Mutating a nanobody against a CheY-like receiver domain

The target is a CheY chemotaxis protein, or CheY-like receiver domain, from Cyclonatronum.

Target sequence: MRFEVLVIDDDQITLMLHKTLVSRAGLHNDAKKFLNGKLALDHIIENDADDIAYLALLDINMPVMDGWGFMDGYLAANLKSKLYVVMITSSVDNPDRERAESYPMVIDYFTKPVVKEQVAKLSEHEAIKPLLSA

Starting nanobody, numbered sequentially along the chain: QVQLVESGGGLVRTGGSLRLSCAASGSTDPIINMKWYRQAPGLQREWIATIFSDGRINYASSVEGRFTGSRENEETVYLYLNNLEPEDTAVYYCEVFYAFEPGSYWGQGTQVTVSS

Co-folded model of the target and the binder:
């Protein structure tokens, strides 16, 4: 099973920070950066296969295609690949958290600023841990 | 073949209680979460609770304090419905999300009817 980490945010500095955190936490050494949901979704569709899994660190609010549109597009595409999502938000707003719960691929929810300890805990997650020790 | 079976629904008076159960079978793939939803006639399906493999449980604000989830084992979860009101009348569904299989699986639903 191939494993890719996607960092998805409309802010270049945030993308660089999240990619660095993913590496420093030992989760992945080459996370892919995407400026909006459309670019990330195109990547997943173009590379779809039954032997790849993705973990997306996904910001909610982005132009072109937001985090909700990204997840809706994945579901509509009926892909072979496995997707896990950690939703990232600047707010503890309960309506967004409840909406995220209705998406089956969402495994966690981080409030900005994202710190190394949050990302490091993902390596212990039952869905993610097997992907790291392939 | 994966099977997901809800049970425990029924007719109850306002203020009553029910216990729903959801049992998954037919896969050796680890379960990441199991979720409860409900759908009243003519309305969209509403998320109610998520029960994670590590025992954490998240609740929708509409039911927090009245509904309680629990995990009996890796494949079976419960939803305790307390202080039921007519507005809780719906078909209650369970969804299971596996670690490696794409998508998720749904049960057939169990009817809960709350009479005044």
């Amino acid at each position: 099973m191939r494993f890719e980490v996607l960092v998805i945010d409309d802010d270049q500095i945030t993308l660089m920070l999240h990619k660095t955190l993913v590496s420093r936490a030992g989760l992945h050494n080459d996370a892919k950066k995407f400026l909006n949901g459309k670019l990330a979704l195109d990547h997943i569709i173009e590379n779809d296969a039954d032997d790849i899994a993705y973990l997306a660190l996904l910001d909610i609010n982005m132009p072109v295609m937001d985090g909700w549109g990204f997840m809706d597009g994945y579901l509509a595409a009926n892909l072979k690949s496995k997707l896990y999502v950690v939703m990232i938000t600047s707010s503890v707003d309960n309506p967004d958290r409840e909406r995220a719960e209705s998406y089956p691929m969402v495994i966690d929810y981080f409030t900005k600023p994202v710190v190394k300890e949050q990302v490091a805990k993902l390596s212990e997650h039952e869905a993610i841990k097997p992907l790291l020790s392939a | 073949q994966v099977q997901l079976v809800e049970s425990g629904g029924g007719l109850v008076r306002t203020g009553g209680s029910l216990r729903l159960s959801c049992a998954a079978s037919g896969s050796t793939d680890p379960i990441i979460n199991m979720k409860w939803y409900r759908q009243a006639p003519g309305l969209q399906r509403e998320w109610i609770a998520t029960i994670f493999s590590d025992g954490r449980i998240n609740y929708a604000s509409s039911v927090e304090g009245r509904f309680t989830g629990s995990r009996e084992n890796e494949e079976t979860v419960y939803l305790y419905l307390n202080n039921l009101e007519p507005e809780d009348t719906a078909v209650y569904y369970c969804e299971v999300f596996y670690a490696f299989e794409p998508g998720s699986y749904w049960g057939q639903g169990t009817q809960v009817t709350v009479s005044s």

All structures and binding changes described here are computational predictions, not experimental observations.

1. Note on F97G/S104V: predicted binding falls sharply. In the parent sequence, F97 of the binder's CDR3 loop rests against target K82, Y84, P104 and M105, and binder S104 also touches target P104. The mutant cannot be placed reliably on the target. Glycine removes the whole aromatic side chain, which plausibly hollows out this patch, although the valine may share the blame. Neither mutation is kept.

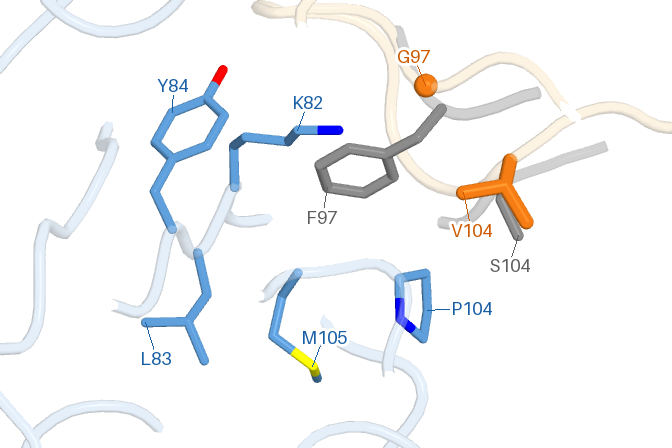
F97G/S104V beside target K82, L83, Y84, P104 and M105, with old side chains in gray, new ones in orange and target residues in blue. In every panel, a dashed line is a polar contact in that particular model; the text follows the consensus of the predictions, so the two can differ.

2. The I32T/Y98F mutant is predicted to bind far worse and is dropped. Binder I32, in CDR1, lies against target H125, E126 and A127, while Y98, in CDR3, makes a backbone hydrogen bond to target K82. Threonine puts a hydroxyl into a packing contact, and phenylalanine takes one off the tyrosine ring. No dependable complex emerges, and either change could be responsible.

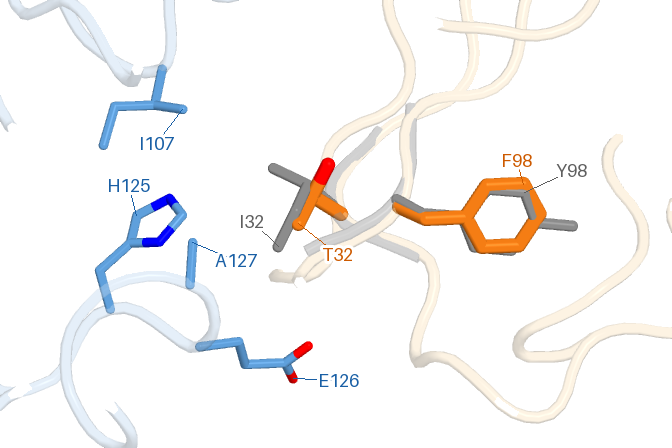
I32T/Y98F superimposed on the parent's pose, with target I107, H125, E126 and A127.

3. T50S is worth a look, because it improves predicted binding. This CDR2 position hydrogen-bonds to target E101 with either side chain, since serine keeps the hydroxyl and sheds only a methyl group. The unchanged contact does not explain the gain, though a smaller side chain may settle more easily beside the glutamate. The mutant becomes the parent sequence.

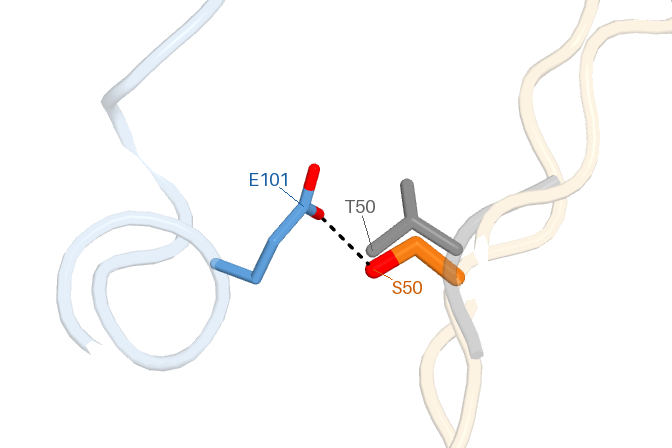
T50S beside target E101.

4. If the binder is given S50D, it is expected to bind much more weakly. The hydroxyl that bonds to target E101 gives way to a carboxylate, which ordinarily cannot donate a hydrogen bond and carries the same charge as the glutamate. Repulsion is a reasonable explanation for the lack of a convincing bound structure. S50 stays.

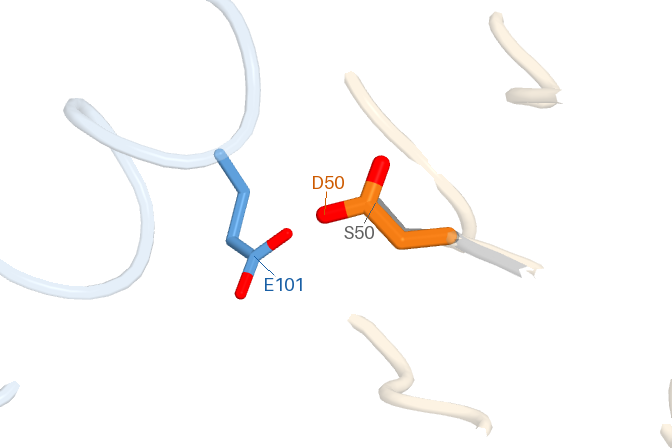
S50D superimposed on the parent's pose, with target E101.

5. Y98L probably impairs binding severely, according to the model. The CDR3 tyrosine bonds to target K82 through its backbone, which leucine could do in principle, yet the mutant has no well-defined position on the target. That contact alone does not account for the loss. The ring may help hold the loop in shape, and Y98 is retained.

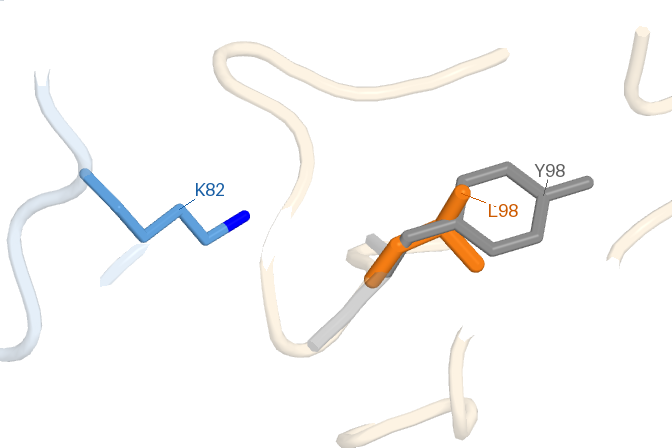
Y98L beside target K82.

6. For E95L, computed binding to the target is higher. Binder position 95, at the base of CDR3, sits against target P104 both before and after. A proline ring offers a nonpolar surface and no charge partner, so leucine probably suits it better than a glutamate, which is costly to shield from water. E95L joins T50S in the parent sequence.

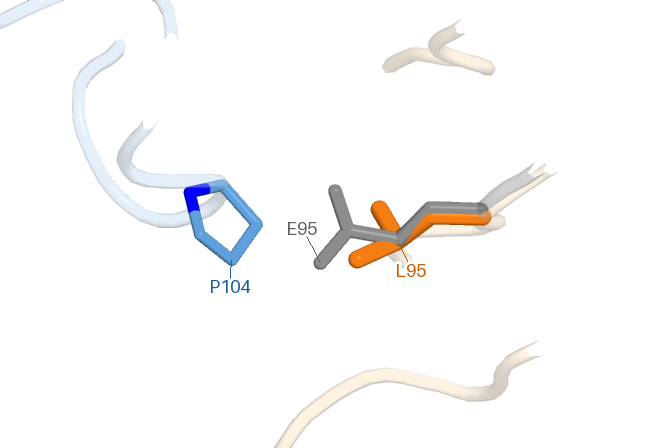
E95L beside target P104.

7. Note on I32Y/F52Y: predicted binding drops steeply. In CDR1, Y32 keeps the contacts with target H125, E126 and A127 and also reaches Y84 and I107. In CDR2, Y52 hydrogen-bonds to target E101, which F52 only grazes. Elsewhere, binder S104 loses touch with target P104. These mostly added contacts do not explain the result, although the larger side chains may strain the fit. Both mutations are discarded.

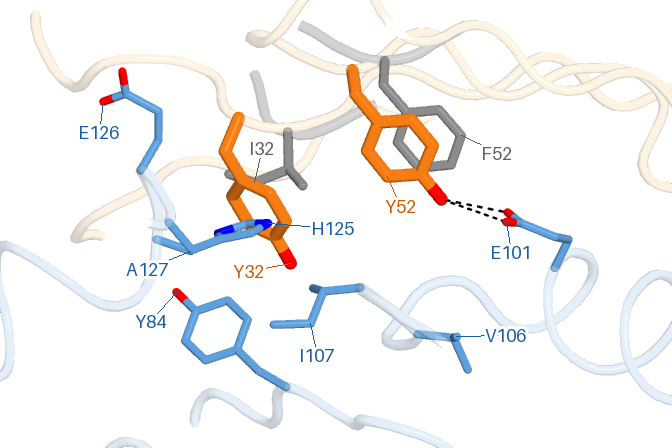
I32Y/F52Y among target Y84, E101, V106, I107, H125, E126 and A127.

8. The N33Y mutant binds far worse in the model and is set aside. In the parent sequence, this CDR1 asparagine hydrogen-bonds to the backbone of target P104. With tyrosine there, no trustworthy binding arrangement is found. A position so near the target's main chain may simply lack room for an aromatic ring.

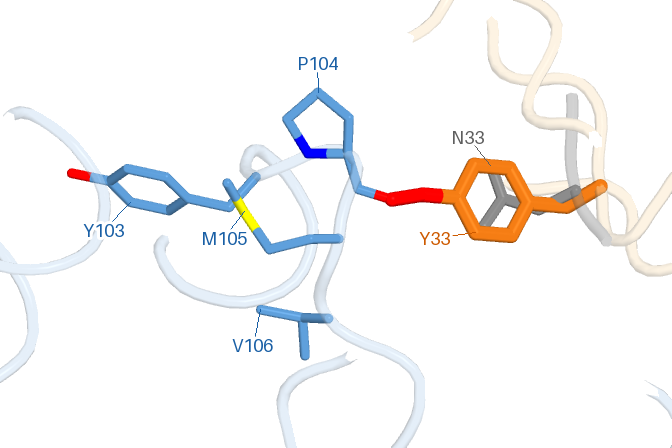
N33Y beside target Y103, P104, M105 and V106.

9. E101D in the binder is worth a look, because it greatly weakens predicted binding. Binder E101, a CDR3 residue distinct from target E101, makes a backbone hydrogen bond to target K82. Aspartate preserves the charge and is just one methylene shorter, but the modelled complex becomes unreliable. The contact gives no direct reason; aspartate may favor a different loop conformation. The glutamate stays.

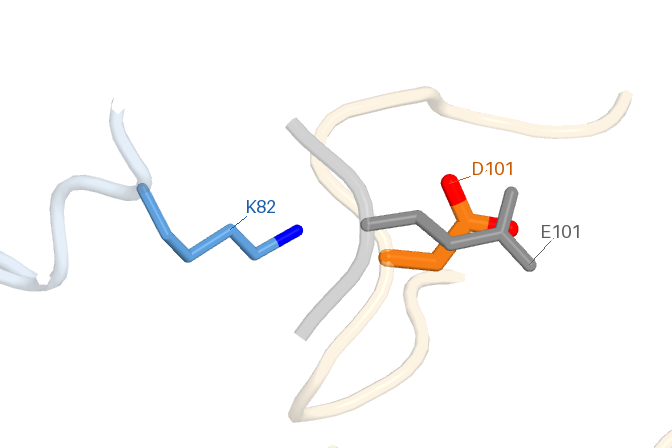
Binder E101D beside target K82.

10. If the binder is given N33S/P102E, it is expected to bind better. In CDR1, S33 gives up the hydrogen bond to target P104 and only brushes that residue. In CDR3, P102 leans on target K80, whereas E102 makes a backbone hydrogen bond to target K82, perhaps because replacing proline frees the main chain and supplies an amide hydrogen. The backbone bonds from binder A99 to target Y84 and from binder E101 to target K82 disappear. In CDR2, F52 now presses against target E101, and R56 gains a hydrogen bond to the backbone of target I107 and a salt bridge with target D108. Neither mutation can be credited alone for this rearrangement, and both enter the parent sequence.

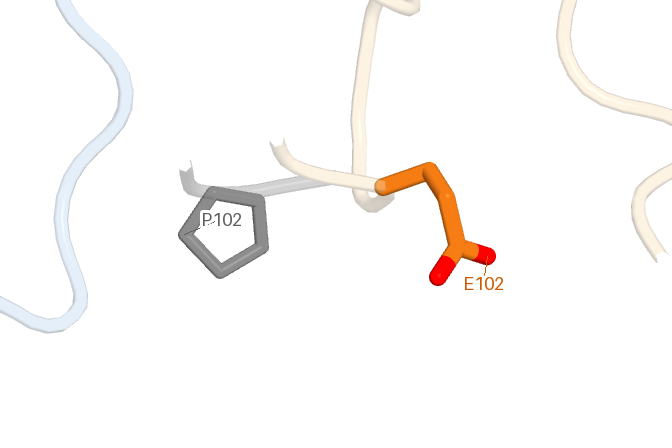
P102E with the earlier binder superimposed on the mutant's pose, and no target residue near enough to be drawn.

11. G103V probably causes a large loss of binding, by the model's estimate. This CDR3 glycine makes only glancing contact with target K82, yet the valine mutant finds no clear docking position. Glycine allows tight spacing and backbone angles that a branched residue tolerates poorly, so its value may lie in shaping the loop. G103 is kept.

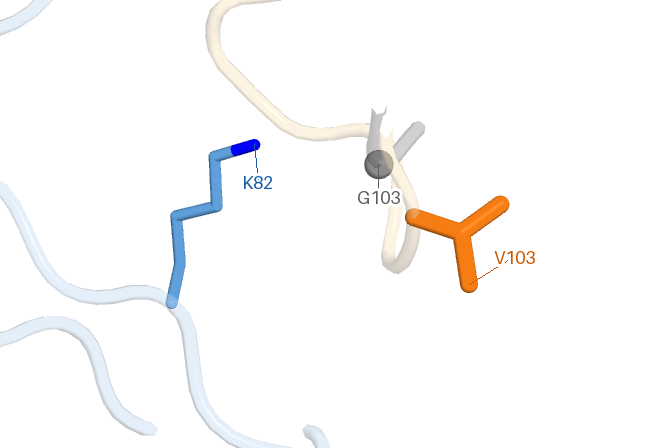
G103V beside target K82.

12. For F97I/F100L, predicted binding is much lower. Binder F97 covers target K82, Y84, P104 and M105, while F100 lies against target A127 and P130 and makes a backbone hydrogen bond to Y84. Both replacements are hydrophobic, but no credible complex results. This suggests that at least one of these CDR3 sites needs the size or flat face of a ring. Both phenylalanines remain.

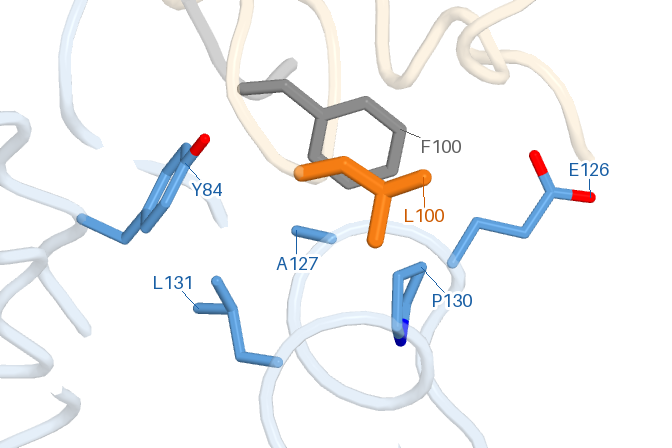
F100L among target Y84, E126, A127, P130 and L131.

13. Note on A99E: computed binding goes down a long way. The CDR3 alanine nestles against target A127, a contact between two small nonpolar residues. Glutamate brings length and a negative charge near target E126, so crowding or repulsion could explain why the mutant's placement is uncertain. The mutation is rejected.

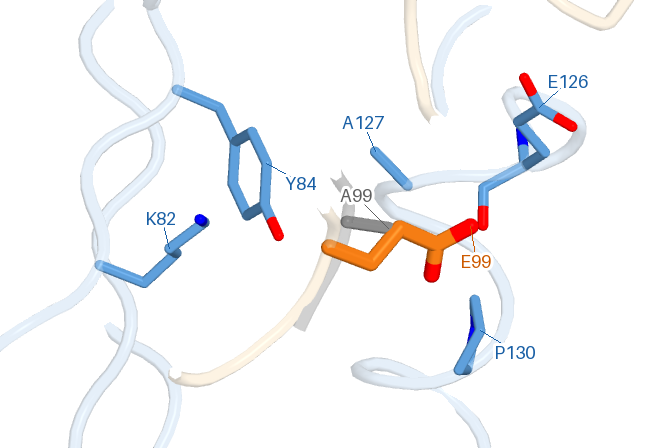
A99E among target K82, Y84, E126, A127 and P130.

14. The I32Q/F52A mutant is predicted to bind far more weakly and is not carried forward. In the parent sequence, I32 meets target H125, E126 and A127, and F52 lies against target E101. Glutamine makes the first site polar and alanine strips the ring from the second. The model settles on no reliable complex, plausibly through lost packing at either site or both.

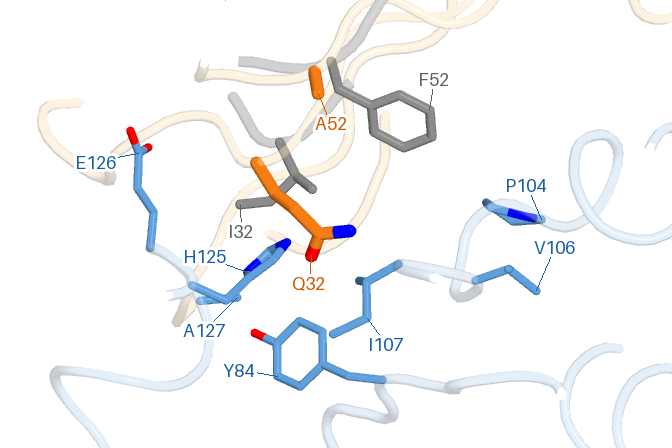
I32Q/F52A among target Y84, P104, V106, I107, H125, E126 and A127.

15. A99Q/F100N is worth a look, because it sharply reduces modelled binding. Both original CDR3 residues touch target A127, and F100 also contacts target P130 and bonds through its backbone to Y84. The mutant has no convincing bound arrangement. Polar amides seem poorly matched to this alanine and proline surface, though their effects cannot be separated. The parent sequence is unchanged.

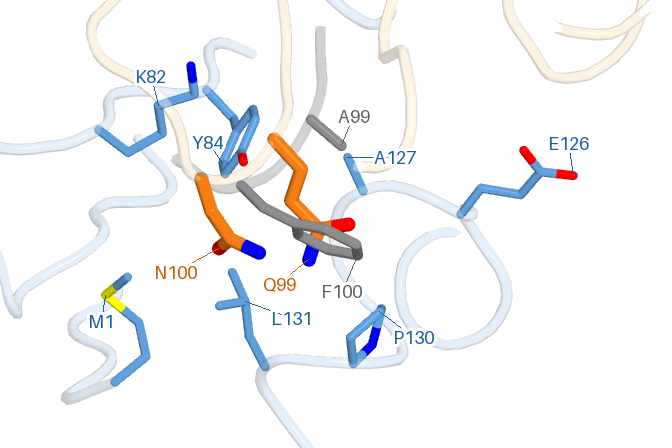
A99Q/F100N among target M1, K82, Y84, E126, A127, P130 and L131.

16. If the binder is given S104R, it is expected to bind far worse. The small CDR3 serine fits against target P104, whereas the arginine mutant cannot be positioned with any certainty. A long, charged side chain is probably hard to accommodate beside the proline ring. S104 is retained.

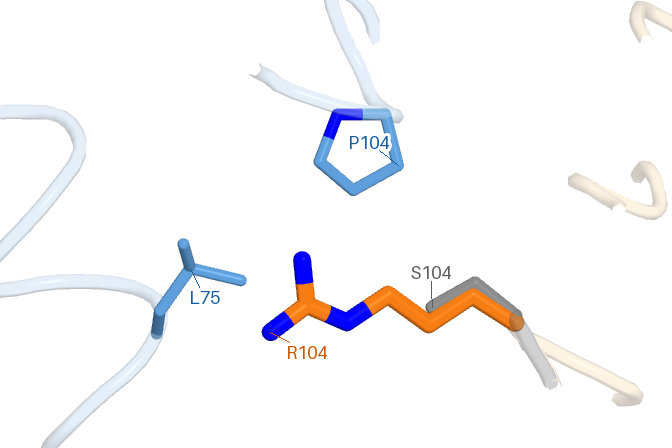
S104R superimposed on the parent's pose, with target L75 and P104.

The best design overall is mutant 10, which carries N33S/T50S/E95L/P102E. It is predicted to bind far better than the starting nanobody, and its interface is modelled with confidence.

Final sequence: QVQLVESGGGLVRTGGSLRLSCAASGSTDPIISMKWYRQAPGLQREWIASIFSDGRINYASSVEGRFTGSRENEETVYLYLNNLEPEDTAVYYCLVFYAFEEGSYWGQGTQVTVSS

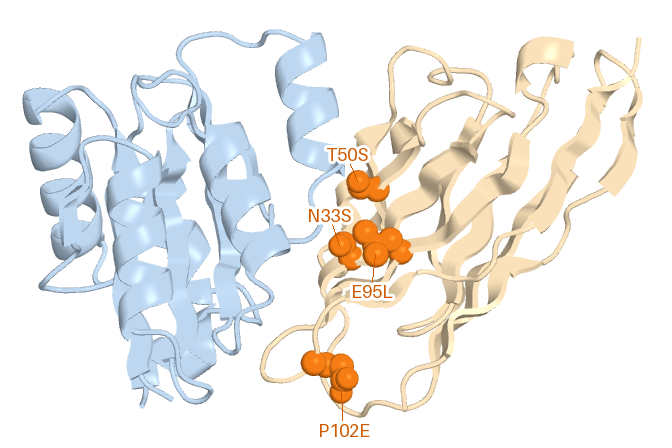
The whole final complex, with the target in pale blue, the binder in pale orange and side chains that differ from the start as orange spheres.

The predictions favor a binder that surrounds target E101 with hydrogen-bond donors and positive charge. Binder K35, S50 and N58 supply these, with F52 and framework W47 packed alongside. At position 50, serine does better than threonine, and aspartate is strongly disfavored. Binder S53, R56 and S61 engage further acidic residues, target E126, D108 and E98 respectively, and binder Y37 bonds to target S102, although no mutant tests these contacts.

On the less polar surfaces, the predictions favor closely fitting, uncharged side chains. Target P104 is met by binder L95, aromatic F97 and small S104, while the stretch from target H125 to P130 takes binder I32, small A99 and aromatic F100. The evidence for I32, F52, F97 and F100 comes only from paired mutations. CDR3 also holds target K82 and Y84 through backbone hydrogen bonds, and the favored loop keeps Y98, E101 and G103, with E102 introduced together with S33 in CDR1.

The changes to avoid, on these predictions, are negative charge at binder positions 50, 95 and 99, added bulk at 33, 103 and 104, and loss of the aromatic rings in the contacting part of CDR3. Even a conservative change in that loop can be costly, and extra contacts alone do not guarantee better predicted binding.